# Pairing a minibinder with a BFN domain

An exposed strand edge needs backbone hydrogen-bond partners, nonpolar patches need cover, and nearby charges need water or a countercharge. This site on a BFN domain-containing protein poses all three problems to a 76-residue minibinder. Every structure and binding outcome here is a computed prediction, with no assay behind it.

Target: MLEVFVNAVIEDQQWHTYVVLLKEKFGERTLPIWIGESEAMAIALTLEGVSPKRPLTHDLLKSVLDAFQAKVSKIGIVDLKDETYYAKIFVEVDSKVYAIDARPSDSIALALRTRSTIWVQDRIMNQNGIVLQGDKTIDELKRRLRNTKPESFGEVDFGK

Starting binder: GRSRLERIIEAIRRLVNEEDDDFYFRSIEEVVPNEFGRRFRIRIFRRNGKPPLTREQIELIIAIIEIIQDFLRELD

Modelled complex:
């Protein structure tokens, strides 16, 4: 499995759809995963360092694990069947590791709250991971930024 | 500093939004970084797009994130 991190959460406000971008820690590929609104909010709040007044579902889940001295060691996006991603939450109790079936969205939300590592199965990243080939989009945007008047953006010099 | 960074992000947002009236970025915010890297919260609006986002739209978002990260590395 390949270690990844949450690089971004994308909110499509017109359609109320949400995408989390999982970027390889030691690579250039990014895996987009479509998630639900409640899970996206849970992820976004943690990324922003916000603590809600009352525990959300994933906070409650963490508290239940803590109460039984169960440690989340990692989570993994382990399978893709019929366009559905399957995740496992790896929990250590008394030096034994249990693999708990979960949705990717819940697993990611929990991993962020527990500061656990996130992993993706190699074939999933090979199949659905995105790498930008060449730099045409990046180069074009940089070229256009260089042509933008500095006073429109303050004293920013893009230098490229 | 931080205000310069916010201006760079806003400049990129405005430039990209001039290209398409039917797909635009409402906000691009760097969220609290952690020991694993820089992270973003991105809000988009699609006037006439169908769900889900297309692969091409996701690739554009990834490209924009990479450009922001490149400029951030230059500030460091």
């Amino acid at each position: 499995m390949l270690e990844v991190f949450v690089n971004a959460v994308i909110e499509d406000q017109q359609w109320h759809t949400y995408v989390v971008l999982l970027k390889e820690k030691f690579g250039e590929r990014t895996l987009p995963i479509w998630i639900g609104e409640s899970e996206a909010m849970a992820i976004a709040l943690t990324l922003e360092g916000v603590s809600p007044k009352r525990p959300l579902t994933h906070d409650l889940l963490k508290s239940v694990l803590d109460a039984f001295q169960a440690k989340v060691s990692k989570i993994g996006i382990v399978d893709l069947k019929d366009e559905t991603y399957y995740a496992k939450i790896f929990v250590e109790v008394d030096s034994k590791v249990y693999a708990i079936d979960a949705r990717p969205s819940d697993s990611i939300a929990l991993a962020l709250r527990t500061r656990s590592t996130i992993w993706v199965q190699d074939r999933i990243m090979n199949q659905n991971g995105i790498v930008l080939q060449g730099d045409k989009t990046i180069d074009e945007l940089k070229r256009r930024l260089r042509n933008t008047k500095p006073e429109s953006f303050g004293e920013v010099d893009f230098g490229k | 500093g931080r205000s310069r960074l916010e201006r760079i992000i806003e400049a990129i947002r405005r430039l990209v939004n001039e290209e398409d009236d039917d797909f635009y970025f409402r906000s691009i915010e760097e969220v609290v970084p952690n020991e694993f890297g820089r992270r973003f919260r991105i809000r988009i609006f699609r006037r006439n797009g169908k769900p889900p986002l297309t692969r091409e739209q996701i690739e554009l978002i990834i490209a924009i994130i990479e450009i922001i990260q490149d400029f951030l590395r230059e500030l460091d």

Each mutant is made from the current lead, initially the starting binder, and compared with it. Mutations are always in the binder; three-letter residues are the target's unless marked otherwise.

## The paired strand and flanking helices

What follows from changing arginine 7 to glutamate, isoleucine 44 to valine and isoleucine 67 to glutamate? The originals respectively graze Phe153, contact Ile10, and lie against Leu141, Lys142 and Leu145.

Result: The mutant ranks far worse. No reliable complex emerges, so the cause is unclear.

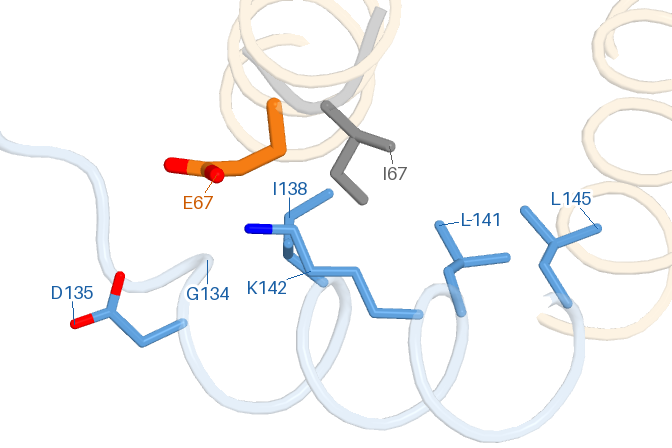
Isoleucine 67 (old, gray) to glutamate (new, orange), with target Leu141, Lys142 and Leu145 in blue. In every panel, a dashed line is a polar contact in that particular model; the discussion ignores those that don't recur across predictions.

Alanine 11 touches Phe153 and Phe158. What if we change alanine 11 to arginine, valine 31 to leucine, isoleucine 44 to valine and phenylalanine 45 to threonine?

Result: The set is predicted to be tolerated, but is not kept. Arginine retains Phe153, and leucine still meets Leu47 and Glu48.

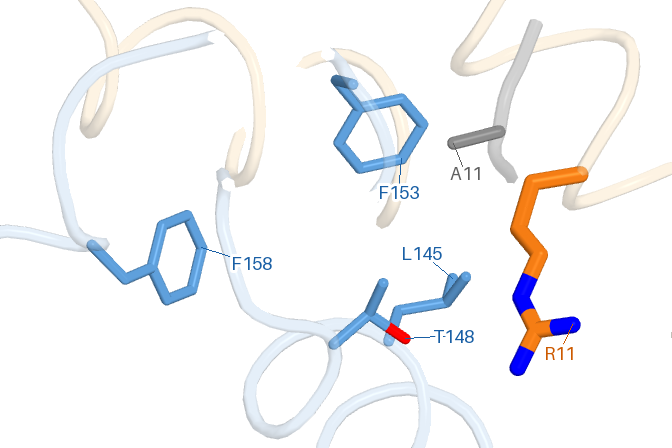
Alanine 11 to arginine, near Phe153 and Phe158.

Arginine 46 pairs with Asp12; glutamate 59 touches Ile130. How do isoleucine 8 to valine, leucine 15 to phenylalanine, arginine 46 to tyrosine and glutamate 59 to phenylalanine fare?

Result: They score below the current lead. Binder Phe59 reaches Ile138, but losing the Asp12 salt bridge may outweigh that.

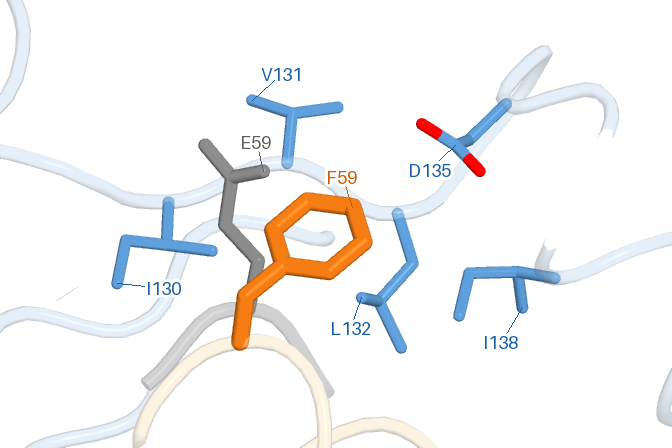
Glutamate 59 to phenylalanine, near Ile130 and Ile138.

Arginine 41 bridges Glu11 and Glu48. What about leucine 15 to phenylalanine, arginine 41 to asparagine, arginine 46 to lysine and leucine 53 to valine?

Result: The predicted effect is strongly negative, with no dependable structure to explain it.

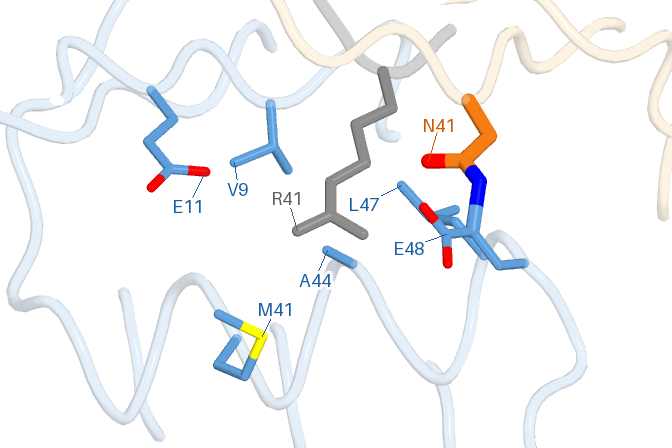
Arginine 41 to asparagine, near Glu11 and Glu48.

Arginine 43 pairs with Glu11; isoleucine 65 grazes Ala8 and Leu21. What comes of isoleucine 12 to threonine, arginine 43 to glutamine, arginine 55 to valine and isoleucine 65 to arginine?

Result: This ranks far worse and cannot be placed confidently. Removing a salt bridge or burying a charge could contribute.

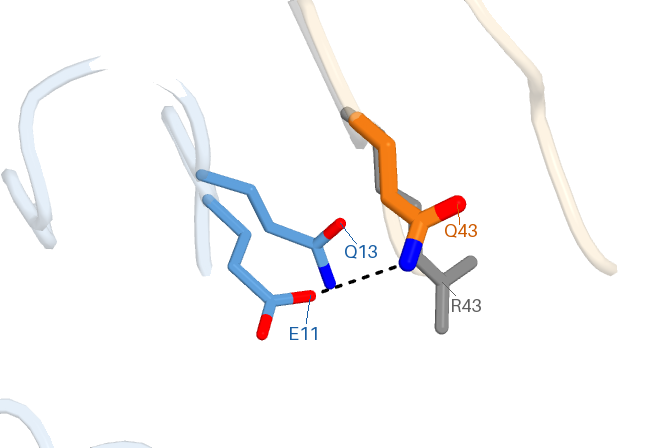
Arginine 43 to glutamine, near Glu11 and Gln13.

Proline 52 rests on Trp34, and arginine 41 still bridges its glutamates. How do arginine 41 to tyrosine, proline 52 to arginine and isoleucine 67 to glutamate compare?

Result: The mutant ranks better and becomes the current lead. Tyrosine covers Val9 and Ala44 while hydrogen-bonding to Glu11, plausibly suiting this mixed surface. Binder Glu67 pairs with Arg146, so credit may be shared.

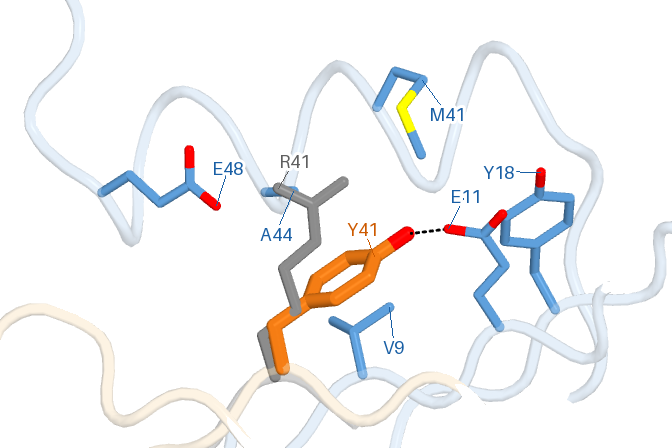
Arginine 41 to tyrosine, near Val9, Glu11 and Ala44.

## The second helix and the sheet

Isoleucine 62 sits against Thr30, Ile130 and Leu132. What happens with leucine 60 to phenylalanine, isoleucine 62 to aspartate and glutamate 74 to glutamine?

Result: They are predicted to be severely damaging, leaving no credible complex. Stripping water from aspartate in a largely nonpolar patch is probably costly.

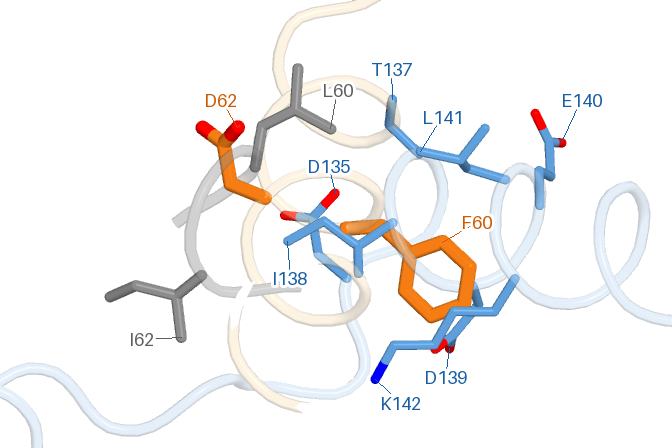
Isoleucine 62 to aspartate and leucine 60 to phenylalanine, overlaid on the earlier pose near Ile138 and Leu141.

Glutamate 19 pairs with Arg144; phenylalanine 45 contacts Gln13 and Gln14. What about glutamate 19 to tyrosine, asparagine 34 to valine and phenylalanine 45 to tyrosine?

Result: The mutant ranks worse. A new hydrogen bond to Gln14 may not repay the lost salt bridge and a lost backbone bond to Leu47.

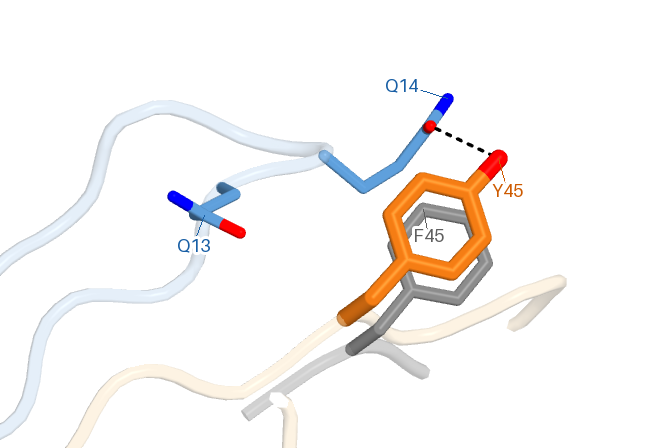
Phenylalanine 45 to tyrosine, near Gln13 and Gln14.

Phenylalanine 40 makes backbone bonds with Asn7 and Val9; isoleucine 61 touches Ile10. How do arginine 7 to leucine, phenylalanine 40 to leucine and isoleucine 61 to valine fare?

Result: They score far below the current lead, without a reliable pose. Smaller side chains might undermine the strand's support.

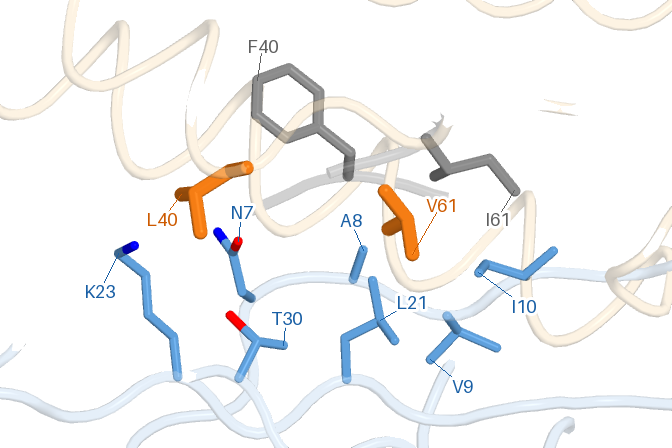
Phenylalanine 40 to leucine and isoleucine 61 to valine, overlaid on the earlier pose near Asn7, Val9 and Ile10.

## The first helix and the paired strand

What follows from arginine 7 to glutamate, glutamate 19 to leucine and isoleucine 58 to leucine? The originals respectively meet Phe153, Arg144, and the patch of Pro32, Trp34 and Ile130.

Result: The set is predicted to be advantageous and is carried forward. Binder Leu58 keeps the same partners, while binder Leu19 trades a salt bridge for packing against Glu140 and Leu141, perhaps covering that helix better.

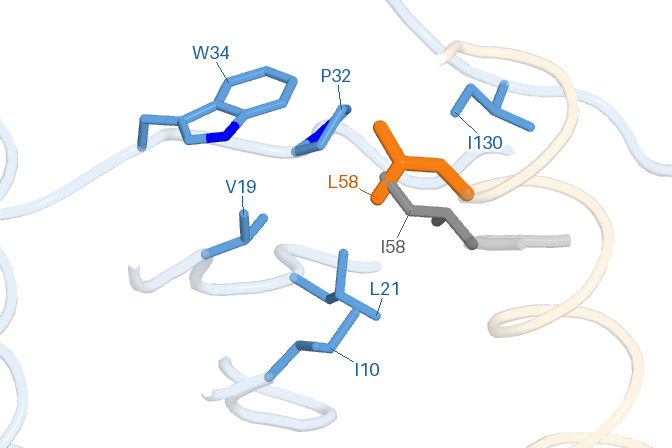
Isoleucine 58 to leucine, near Pro32, Trp34 and Ile130.

Isoleucine 42 pairs through its backbone with Val9 and Glu11. What if we change isoleucine 8 to lysine, leucine 19 to tyrosine and isoleucine 42 to tryptophan?

Result: The mutant ranks far worse, its placement uncertain. Tryptophan's bulk may disrupt strand pairing.

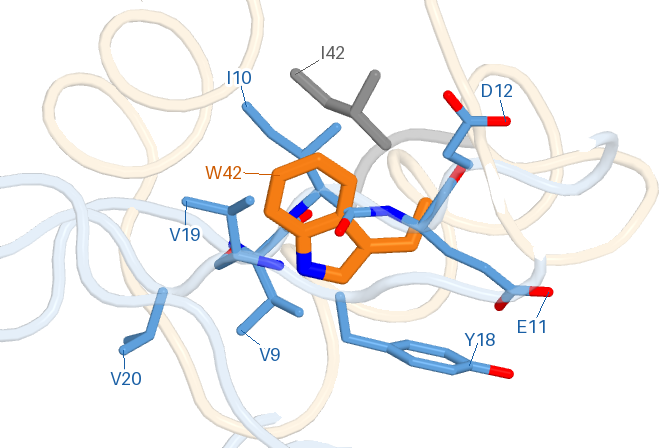
Isoleucine 42 to tryptophan, overlaid on the earlier pose near Val9 and Glu11.

Isoleucine 44 contacts Ile10 and Asp12. What comes of leucine 5 to glutamine, isoleucine 42 to valine, isoleucine 44 to valine and asparagine 48 to serine?

Result: This scores above the current lead and replaces it. Both valines, well suited to strands, preserve the backbone bonds; binder positions 5 and 48 make no lasting contact. The contacts do not clearly explain the gain.

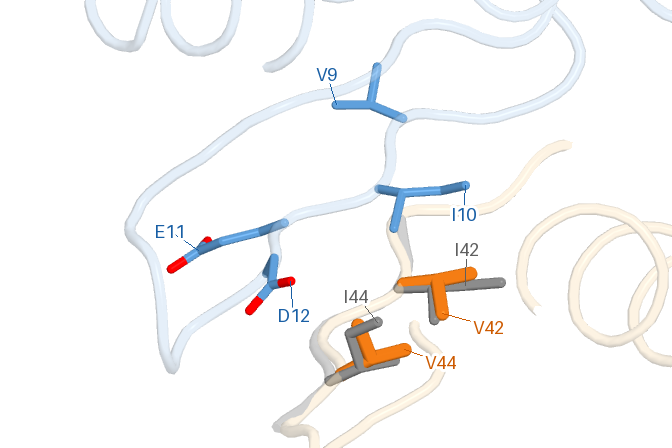
Isoleucines 42 and 44 to valine, along Val9 through Asp12.

Alanine 11 touches Phe158; phenylalanine 45 covers Gln13 and Gln14. How do alanine 11 to arginine, phenylalanine 45 to threonine and arginine 47 to asparagine compare?

Result: The predicted effect is strongly negative, and contacts around Gln13 thin out. The first two mutations were tolerated earlier, implicating the third or the changed background.

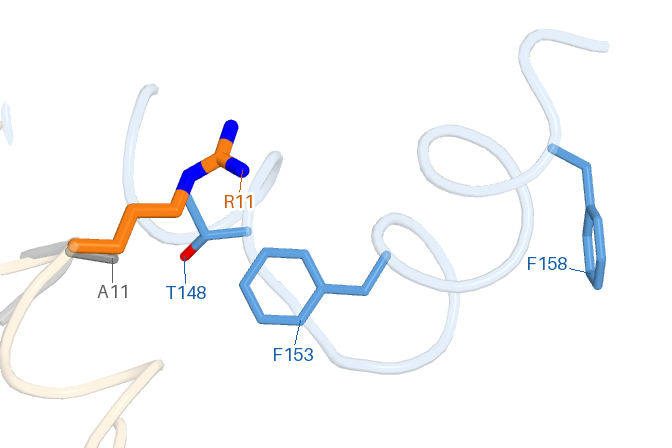
Alanine 11 to arginine, near Thr148, Phe153 and Phe158.

Leucine 15 touches Leu141, Arg144 and Leu145; glutamate 18 pairs with Arg144. What about leucine 15 to phenylalanine, glutamate 18 to glycine, arginine 52 to tryptophan and isoleucine 61 to tyrosine?

Result: They rank far worse. The salt bridge and binder Leu19's packing disappear; glycine may also loosen the helix.

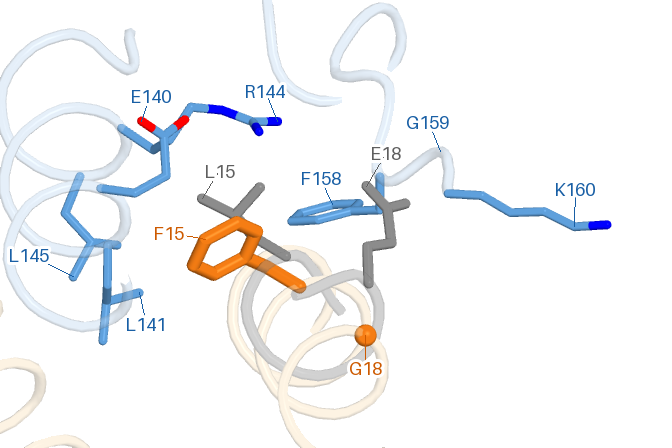
Leucine 15 to phenylalanine and glutamate 18 to glycine, near Leu141 and Arg144.

With leucine 15 still against those residues, what happens with leucine 15 to glutamine, phenylalanine 45 to threonine, proline 51 to leucine and isoleucine 61 to phenylalanine?

Result: The set is predicted to be damaging. Glutamine retains only Leu145, suggesting that a polar side chain covers this helix poorly.

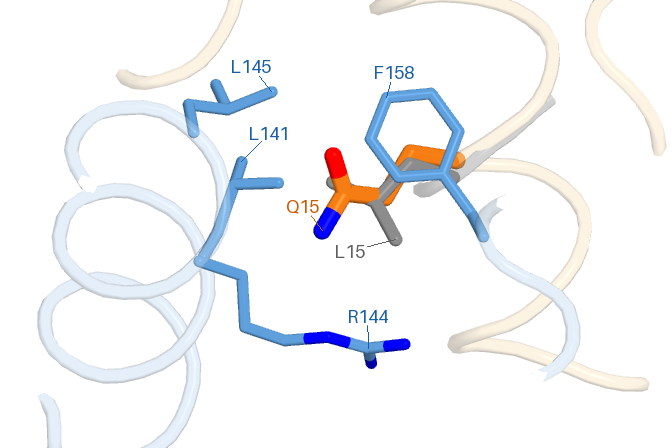
Leucine 15 to glutamine, near Leu141, Arg144 and Leu145.

## The loops and helix faces

Phenylalanine 36 touches Phe5 and Lys25; glutamate 59 touches Ile130. How do phenylalanine 36 to alanine, arginine 38 to tyrosine and glutamate 59 to lysine fare?

Result: They score level with the current lead, which stays. Lysine's new salt bridge to Asp135 may offset the lost aromatic contacts.

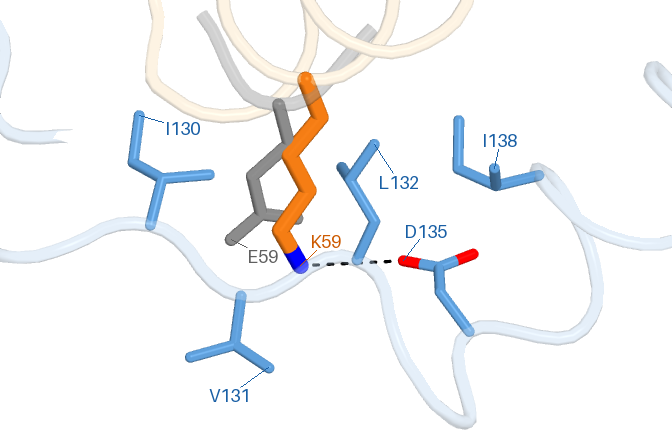
Glutamate 59 to lysine, near Ile130 and Asp135.

Tyrosine 41 contacts Val9, Glu11, Met41 and Ala44. What follows from phenylalanine 36 to asparagine, tyrosine 41 to glutamate and phenylalanine 45 to lysine?

Result: The predicted effect is neutral, and nothing is kept. Glutamate lies near the like-charged Glu48, so the contacts leave this tolerance unexplained.

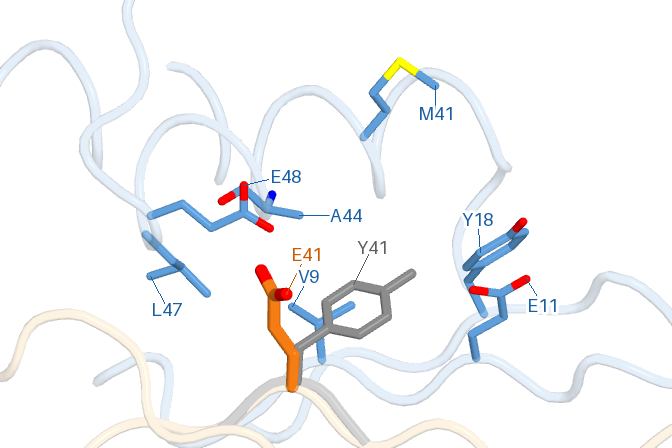
Tyrosine 41 to glutamate, near Glu11 and Glu48.

Isoleucine 8 lacks a steady partner, unlike leucine 15. What about arginine 4 to asparagine, isoleucine 8 to leucine and leucine 15 to isoleucine?

Result: These are predicted to be tolerated but are not adopted. Binder Ile15 retains only Arg144, while binder Leu8 gains Phe153, possibly compensating.

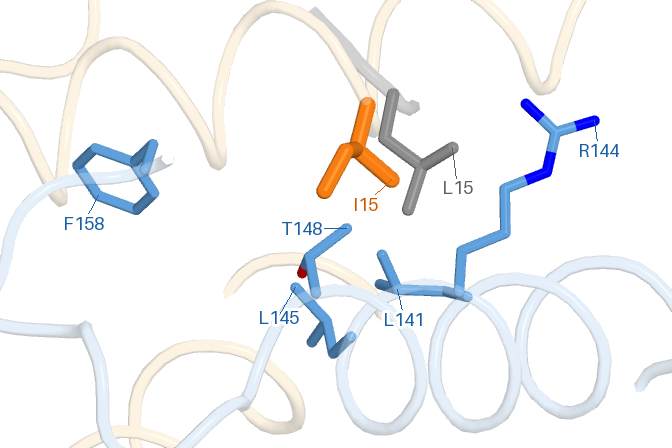
Leucine 15 to isoleucine, near Leu141, Arg144 and Leu145.

What comes of isoleucine 12 to glutamine, arginine 26 to proline and isoleucine 62 to valine? Their partners include Leu145, Gln13 and Ile130, respectively.

Result: The mutant ranks far worse. Valine loses Ile130, and proline gives up the Gln13 hydrogen bond and may distort its own strand.

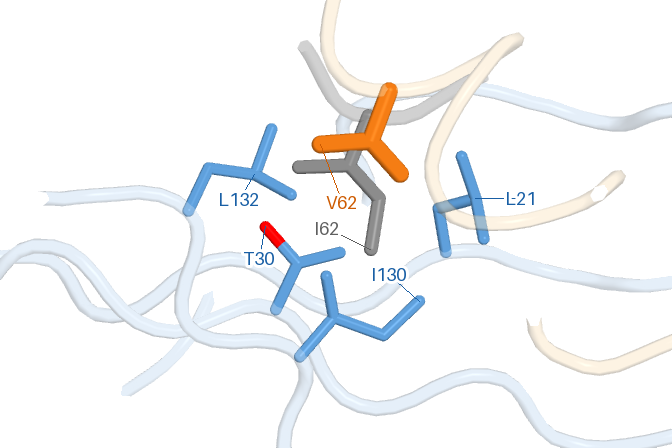
Isoleucine 62 to valine, near Thr30, Ile130 and Leu132.

## The whole interface

The best design is the lead that gained the two strand valines, and it ranks far better than the start in prediction. Its changed binder residues are Gln5, Glu7, Leu19, Tyr41, Val42, Val44, Ser48, Arg52, Leu58 and Glu67.

Final binder: GRSRQEEIIEAIRRLVNELDDDFYFRSIEEVVPNEFGRRFYVRVFRRSGKPRLTREQLELIIAIIEEIQDFLRELD

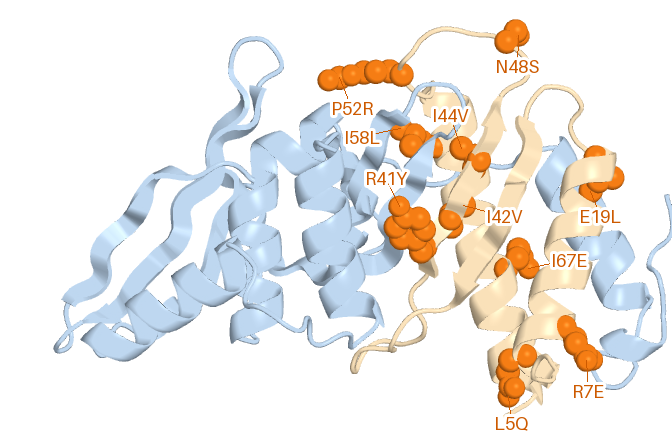
The final complex, with the target pale blue, the binder pale orange and changed side chains as orange spheres.

The predictions favor a binder strand at positions 40 to 44 that pairs with Asn7 through Gln13, with valines at 42 and 44 and arginines at 43 and 46 facing Glu11 and Asp12. Tyrosine fits binder position 41 but is not essential. On the binder's helices, they favor aliphatic side chains at 15 and 19 against the Leu141 region, and at 58 and 62 around Ile130.

Because the mutations came in groups, the cautions are inferences: in the binder, avoid charge at 62 or 65, great bulk at 42, aromatic rings at 15 or 19, and glycine or proline within helices and strands.